The target is a dirigent protein from Apatococcus.

Target sequence: MSLIAGTSAASEKMVLLVYIASTATLPANISIGAAVGQTYITNFFVTDYQTNATLGTELGFCTGLQPQGASQCLNTITFATGTVQVSGLTYPPGGQFTNPITDGVLAVTGGTGLYTGAKGYYQEFAVPHTGPHPPANGVILAIDY

Starting binder sequence: MFSKRQKKQVVEALLEFLLYIVKTSDLSEEEEKEFTKEFIRKMAAIFDIDADELGAKFLKRRRE

Modelled complex:
């Protein structure tokens, strides 16, 4: 009845900071970069950085492209409310963070469910030690959907 | 591309996370400075935010 009520809800924006921790043994050479042509599986729990609650999983693969350098990754992050897909180059760690996982920024290439049409950024970074938390990497997932 | 409003939300989330990590970590003063410096540098570049401004906001909140 109301013509004014036809305005759709504004799209939701999310900046999600999480820890990720591998559920599988990664190749020993990952800390210096995967061998050219080496493909490895990424399989992580995704947890809330403050509460440690499990929010979802991240599953994908990366392939080394440069000696002691970049790998190309394609990963899907699965939450209860849908999925987010990310891809791009990652690099073995640089000095100051001391964690072997990535200096790269991955692109959000899409999503499903709540995240249909998502775009944005995925950045993994080392968090070398966080007292009460087990060793893990931080991830910033900033999406517009 | 994030709007100005979205960038403000990103800045708030980044500061909350950074404060959480430095308060809950066993980092030495030197390790904290290096982690903070690198985190701010990377996040400012990714989100097209002024790194000095983000750093100043962090220091202000750190003192509180």

All structures and binding outcomes here are computed predictions, and none has been measured.

## Design 1: F39I and K42T

Should the binder adopt F39I and K42T, the target is predicted to be held more weakly. In the starting binder, our first template, Phe39 on helix 2 rests against target Phe125 and Ile140, while Lys42 forms a salt bridge with target Asp103. The mutant cannot be placed reliably. Losing either the ring or the charge could be responsible, and the template stays.

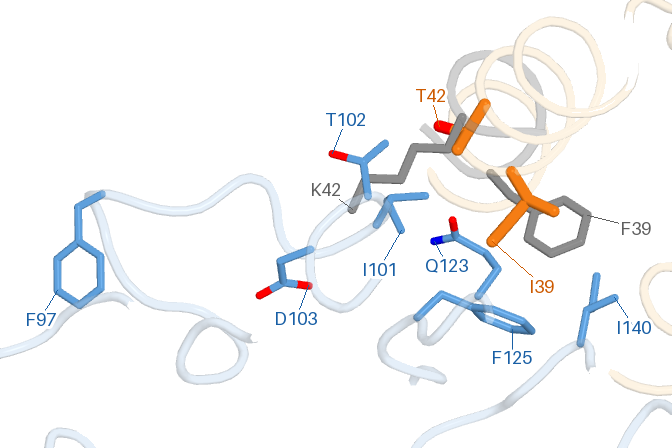
K42T and F39I near target Asp103, Phe125 and Ile140, with old side chains gray, new ones orange and target residues blue. These views use one predicted model apiece and draw its polar contacts as dashes; the text follows the consensus of the predictions, so the two can differ.

## Design 2: Y20F and K42R

The Y20F/K42R mutant is expected to bind about as well as the template. On helix 1, Phe20 still lies against target Tyr49 and Gln50, but without a hydroxyl it loses the hydrogen bonds to the target's Tyr49 backbone and His133. Arg42 keeps the salt bridge and also reaches target Phe97. The effects may be small or may cancel. Neither substitution is kept.

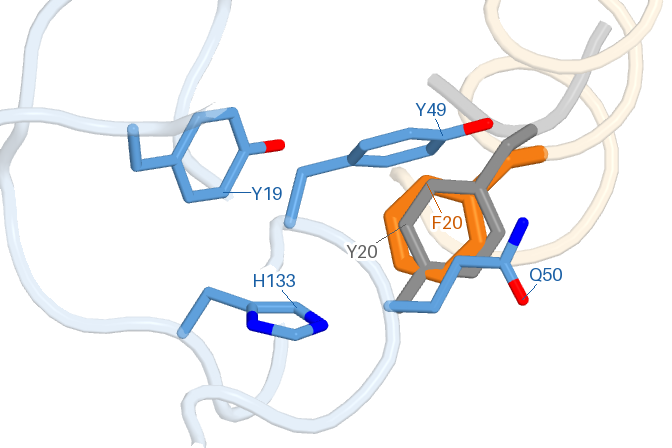
Y20F beside target Tyr49, Gln50 and His133.

## Design 3: E38K and M43Q

Versus the template, E38K with M43Q is predicted to bind better. Both sit on helix 2, where position 38 has no lasting target contact before or after. Gln43 retains methionine's contact with target Ile140 and adds a hydrogen bond to target Gln123. Meanwhile, binder Lys42 loses its salt bridge and binder Phe47 leaves target Ile140. Pairing two glutamine amides plausibly helps, although the charge reversal could also contribute. This design becomes the template.

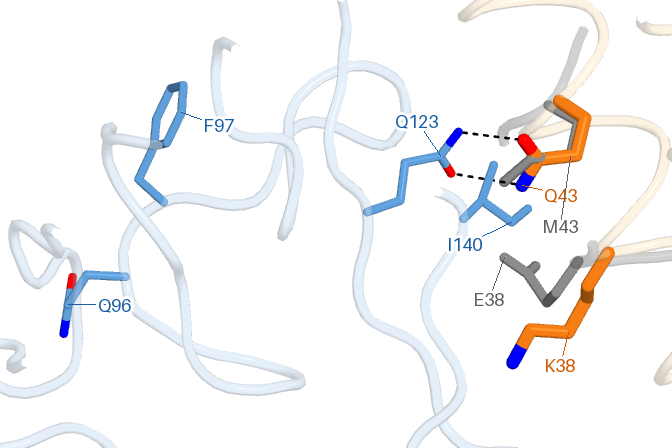
M43Q and E38K with target Phe97, Gln123 and Ile140.

## Design 4: T24Y and K42V

Should T24Y and K42V be adopted, the predicted hold on the target becomes far weaker. In the template, Thr24 on helix 1 grazes target Thr130 and Gly131, and Lys42 hydrogen-bonds to the backbone of target Asp103. No dependable bound arrangement emerges for the mutant. Tyrosine may crowd the target loop, while valine cannot make lysine's bond and suits a helix less well.

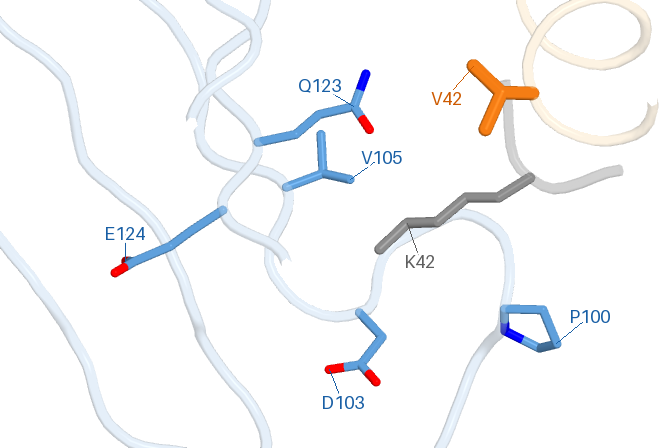
K42V laid onto the template's pose, near target Asp103, Val105 and Gln123.

## Design 5: V10I and F35Y

The V10I/F35Y mutant is expected to bind more avidly than the template. On helix 1, Val10 only brushes target Met14 and Leu16, whereas the larger isoleucine settles against them. On helix 2, Tyr35 keeps a ring against target Pro128 and adds a hydrogen bond to the backbone of target Ala126. Elsewhere, binder Phe2 gains target Ile143 and binder Gln6 leaves target Glu12. Both substitutions plausibly improve the fit, and they enter the template together.

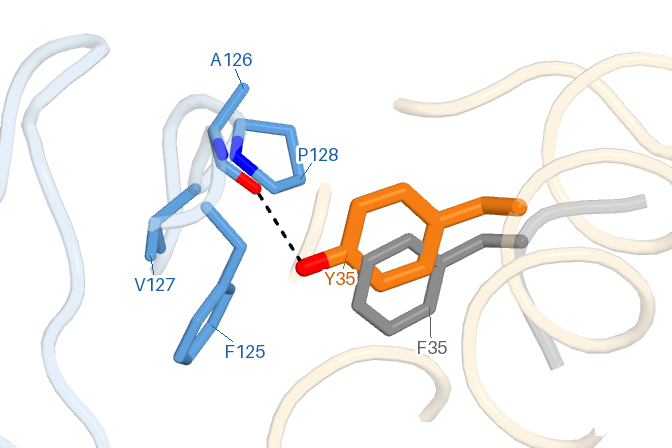
F35Y beside target Ala126 and Pro128.

## Design 6: E16V and F39T

Versus the template, E16V with F39T is predicted to bind far worse. The substitutions remove a hydrogen bond from Glu16 on helix 1 to target Gln50, along with the ring covering target Phe125 and Ile140. The mutant's placement is too uncertain to read contacts from. Small, polar threonine seems ill suited to that hydrophobic patch, though either change could matter.

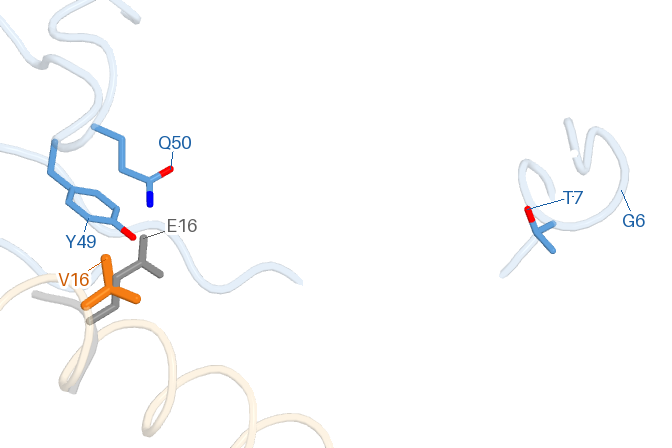
E16V near target Tyr49 and Gln50.

## Design 7: D26N

Should D26N be adopted, the target is expected to be held more weakly. Asp26, in the loop between the binder's helices, lies against target His129 and shares a backbone-to-backbone hydrogen bond with it. Asn26 merely skims target Thr130. New contacts, including a hydrogen bond between binder Ser25 and target Thr130, do not appear to compensate. Since the two side chains are similar in size, aspartate's charge may help position the loop.

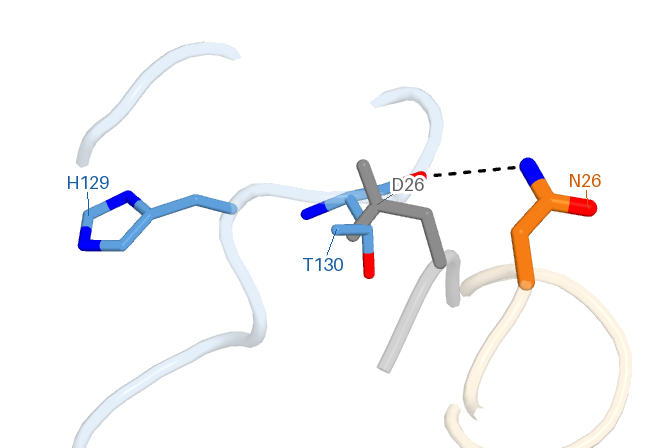
D26N beside target His129 and Thr130.

## Design 8: S25T and Q43L

The S25T/Q43L mutant is predicted to bind far less avidly than the template. In the binder's loop, Thr25 meets target Pro128 more fully than serine does, but Leu43 loses the hydrogen bond to target Gln123 and finds no steady partner. The binder shifts, its Phe17 leaving target Phe125 and its Tyr20 leaving target Gln50. The glutamine pair may help align the interface, although a branched residue in the loop could also disturb it.

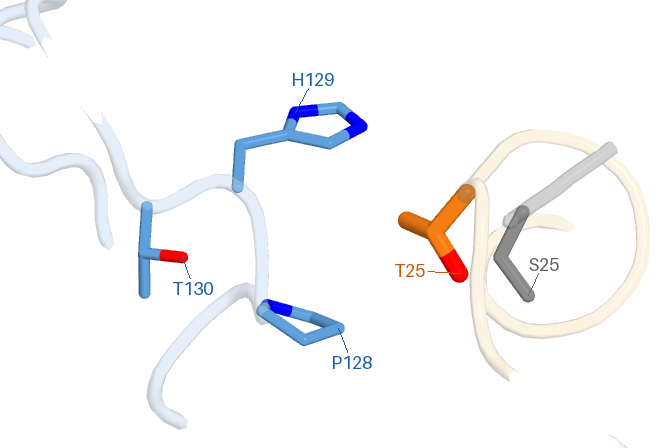
S25T beside target Pro128, His129 and Thr130.

## Design 9: L27Y

Versus the template, L27Y binds worse in the prediction. This binder loop position rests on target Pro128 with either side chain, and binder Ile21 even gains a contact with target Val127. The contacts do not explain the decline, and Leu27 stays.

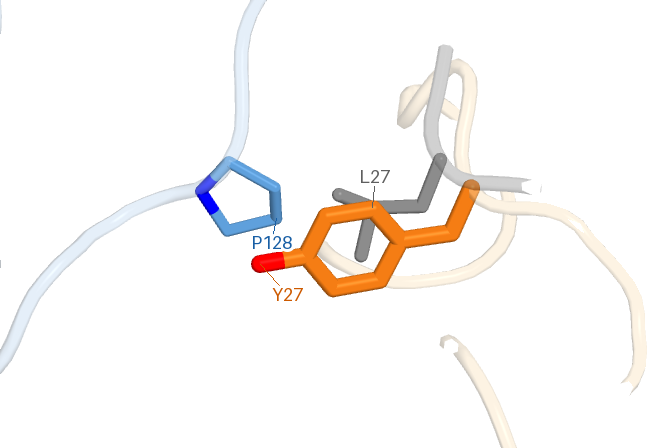
L27Y beside target Pro128.

## Design 10: Y35F and Q43M

Should Y35F and Q43M be adopted, the target is predicted to be held far more weakly. Both restore starting residues. Phe35 still meets target Pro128, and Met43 lies against target Gln123 and Ile140, but the hydrogen bonds to target Ala126 and Gln123 disappear. Binder Phe2 also leaves target Ile143. Packing alone seems a poor replacement for these polar links, even with binder Lys42 finding new partners.

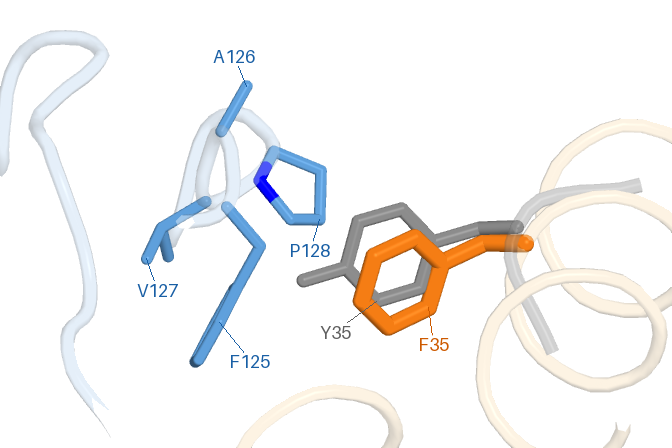
Y35F near target Phe125, Ala126 and Pro128.

## Design 11: I21M and Y35F

The I21M/Y35F mutant is expected to bind less avidly than the template. On helix 1, Met21 gives up isoleucine's contact with target Pro128, while Phe35 again lacks the bond to the target's Ala126 backbone. Binder Tyr20 also slips off target Gln50. A second decline with Y35F supports a role for the hydroxyl, though neither design tests it alone.

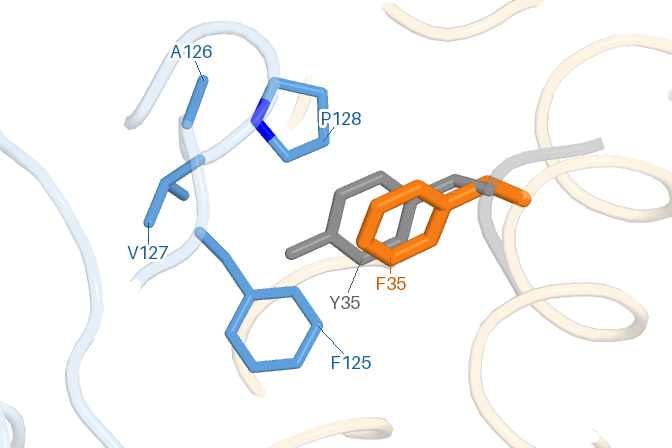
Y35F with target Ala126, Val127 and Pro128.

## Design 12: F39L

Versus the template, F39L is predicted to bind far worse. Phe39 spans target Phe125 and Ile140, whereas Leu39 reaches only the former. Farther away, binder Phe2 loses target Met14 and Ile143. This substitution isolates position 39, and suggests that hydrophobicity alone is insufficient there: the broad ring seems necessary to bridge the two target strands.

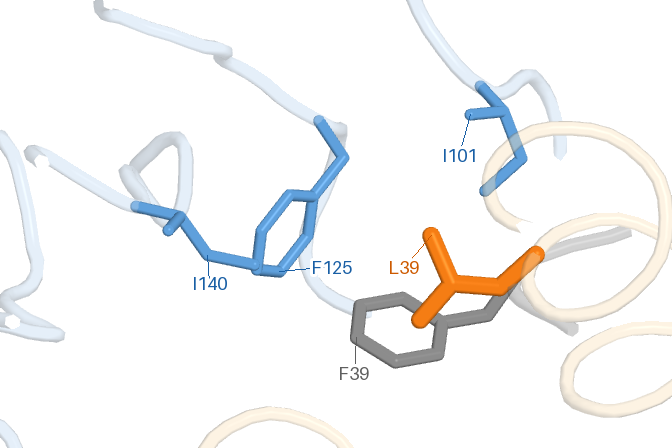
F39L beside target Phe125 and Ile140.

## Design 13: E16P

Should E16P be adopted, the modelled hold on the target weakens. Pro16 loses glutamate's hydrogen bond to target Gln50 and makes only glancing contact with target Tyr49. Binder Tyr20 and Ile46 lose target Gln50 and Val105, respectively, although helix 1 gains contacts with target Ile140. Proline lacks a backbone amide hydrogen, so it may also distort the helix.

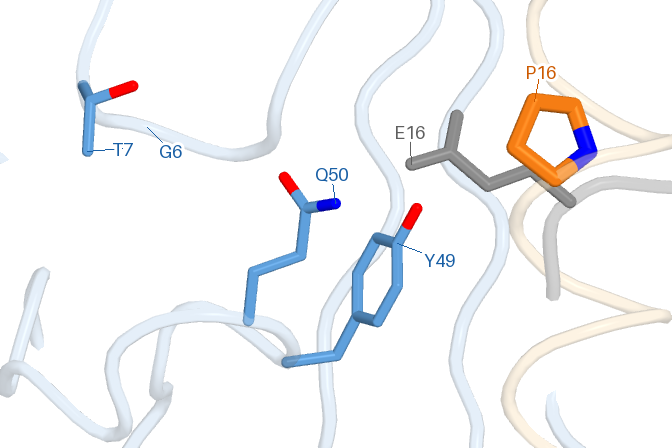
E16P near target Tyr49 and Gln50.

## Design 14: Q6K and I46F

The Q6K/I46F mutant is predicted to bind less avidly than the template. On helix 1, Lys6 keeps target Met14, adds target Glu12 and hydrogen-bonds to the target's Lys13 backbone. On helix 2, Phe46 touches target Val105 and Tyr121 just as isoleucine does, but neighbouring binder Phe47 loses target Ala142. The larger ring may crowd its neighbour, though the lysine cannot be ruled out.

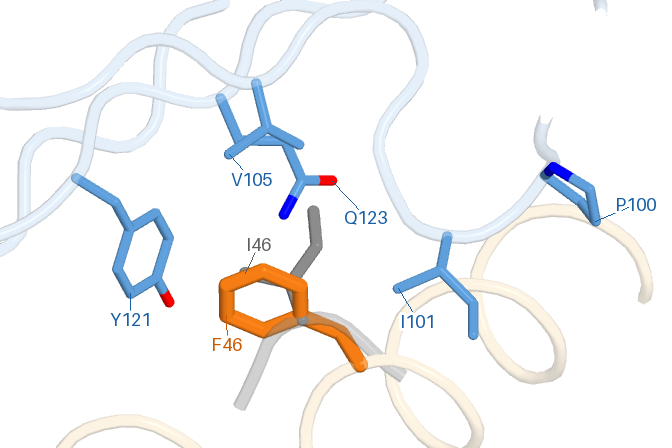
I46F beside target Val105 and Tyr121.

## Design 15: A13R

Versus the template, A13R is predicted to bind far better. Ala13 on helix 1 touches only target Leu16, while arginine reaches target Met14 as well. Arg13 forms no salt bridge with the target, so its long aliphatic stem may be what helps. Nearby contacts reorganize: binder Phe2, Gln6 and Ile10 leave target Met14, binder Gln6 and Gln9 gain target Val15, and binder Phe47 gains target Leu16. A13R joins the template.

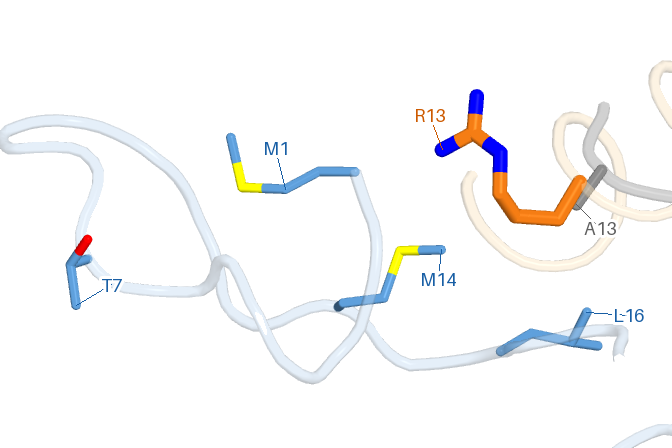
A13R beside target Met14 and Leu16.

## Design 16: Y35T and K42W

Should Y35T and K42W be adopted, the target is expected to be held far more weakly. Thr35 trades target Ala126 and Pro128 for target Phe97. Where Lys42 only skims the surface, Trp42 presses on target Gln96 and Val105 and hydrogen-bonds to target Gln123. However, binder Glu16 and Asp26 lose their bonds to target Gln50 and His129, respectively. Redistributing bulk along helix 2 may unsettle distant anchors.

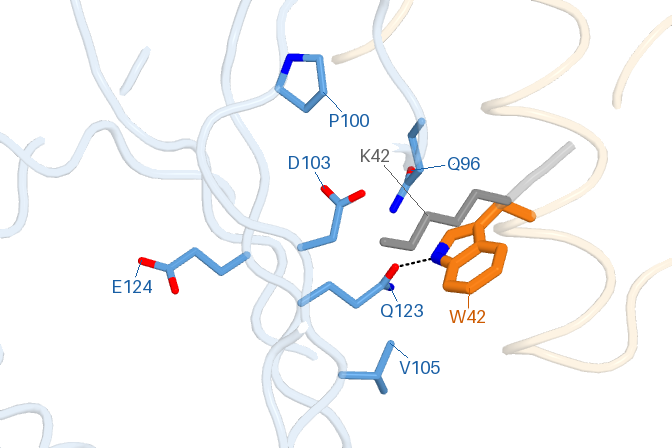
K42W near target Gln96, Val105 and Gln123.

## Design 17: S25Y

The S25Y mutant is predicted to bind far less avidly than the template. Ser25 sits lightly against the target loop, whereas tyrosine spreads across target Val127, Pro128 and Gly131 through His133. Binder Thr24 loses its backbone bond to target Gly131, and binder Asp26 exchanges its bonds to target His129 for a link to target Thr130. The extra bulk apparently disrupts a backbone pairing worth more than the added packing.

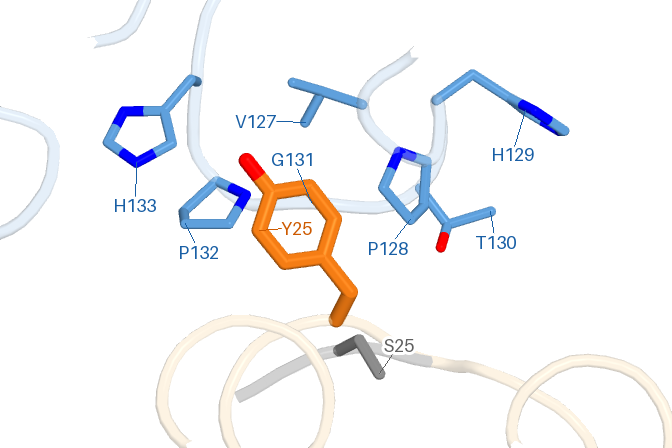
S25Y alongside target Val127 through His133.

## Design 18: F2D and F17W

Versus the template, F2D with F17W has far worse predicted binding. Near the binder's N terminus, Phe2 covers target Tyr121, Ala142, Ile143 and Asp144, but Asp2 holds none of them. Trp17 on helix 1 retains target Val18, Tyr49 and Phe125 and adds target Gly138. The binder moves, and its Glu16 loses target Gln50. Lost packing, repulsion from target Asp144 or crowding by tryptophan could each contribute.

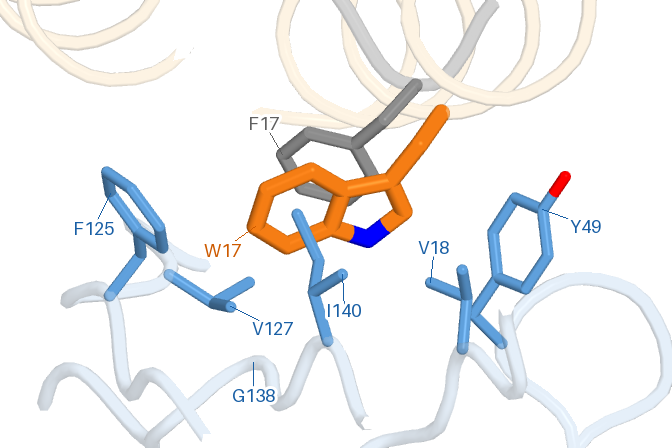
F17W among target Val18, Tyr49, Phe125 and Gly138.

## Design 19: K42R and F47L

Should K42R and F47L be adopted, the target is predicted to be held more weakly. Arg42 turns a light contact into a salt bridge with target Asp103. Farther along helix 2, Leu47 keeps target Tyr121 but loses the ring's contacts with target Leu16 and Ala142. Since K42R appears in Design 2 without net harm, F47L is the likelier cause, though it is not tested alone. The template stays.

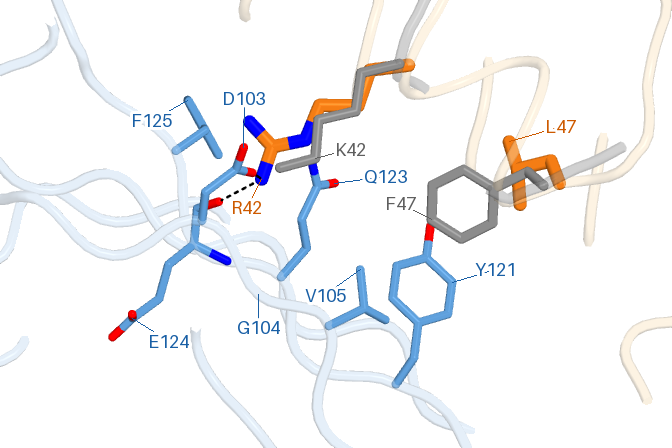
K42R and F47L with target Asp103, Tyr121 and Gln123.

## The best design

Design 15 is the best overall, carrying V10I, A13R, F35Y, E38K and M43Q. It is predicted to bind far better than the starting binder, and its interface is modelled with confidence.

Final binder sequence: MFSKRQKKQIVERLLEFLLYIVKTSDLSEEEEKEYTKKFIRKQAAIFDIDADELGAKFLKRRRE

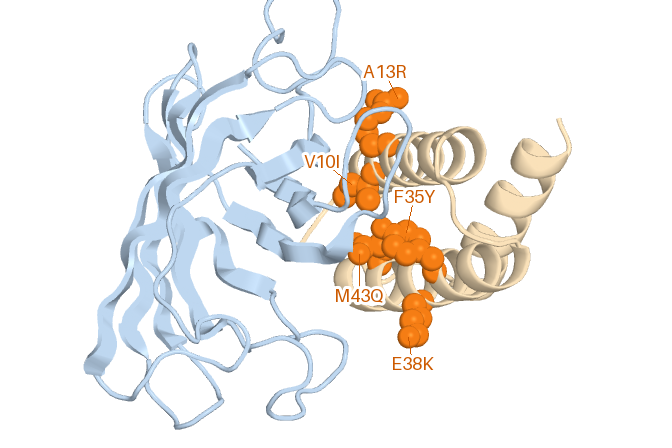
The final complex, with the target pale blue, the binder pale orange and side chains that differ from the start as orange spheres.

## What this target wants

The predictions favor aromatic side chains over the target's strands. The clearest case is binder Phe39 across target Phe125 and Ile140, where even leucine falls far short. Paired substitutions also support keeping binder Phe2 and Phe47 near target Tyr121 and Ala142, and binder Phe17 against target Val18, Tyr49 and Phe125. Around target Met14 and Leu16, they favor a long arginine at binder position 13, probably helped by isoleucine at 10.

The favored polar residues have specific partners: binder Tyr35 with the target's Ala126 backbone, binder Gln43 with target Gln123, and binder Glu16 with target Gln50. The binder's loop does best with a small Ser25 and with Leu27, while its Thr24 and Asp26 pair with the backbones of target Gly131 and His129.

The predictions argue against shrinking the central rings, enlarging the loop residues, putting proline in helix 1 or exchanging these hydrogen bonds for packing alone. A salt bridge to target Asp103 appears optional, and new contacts seem most useful when they leave the existing anchors in place.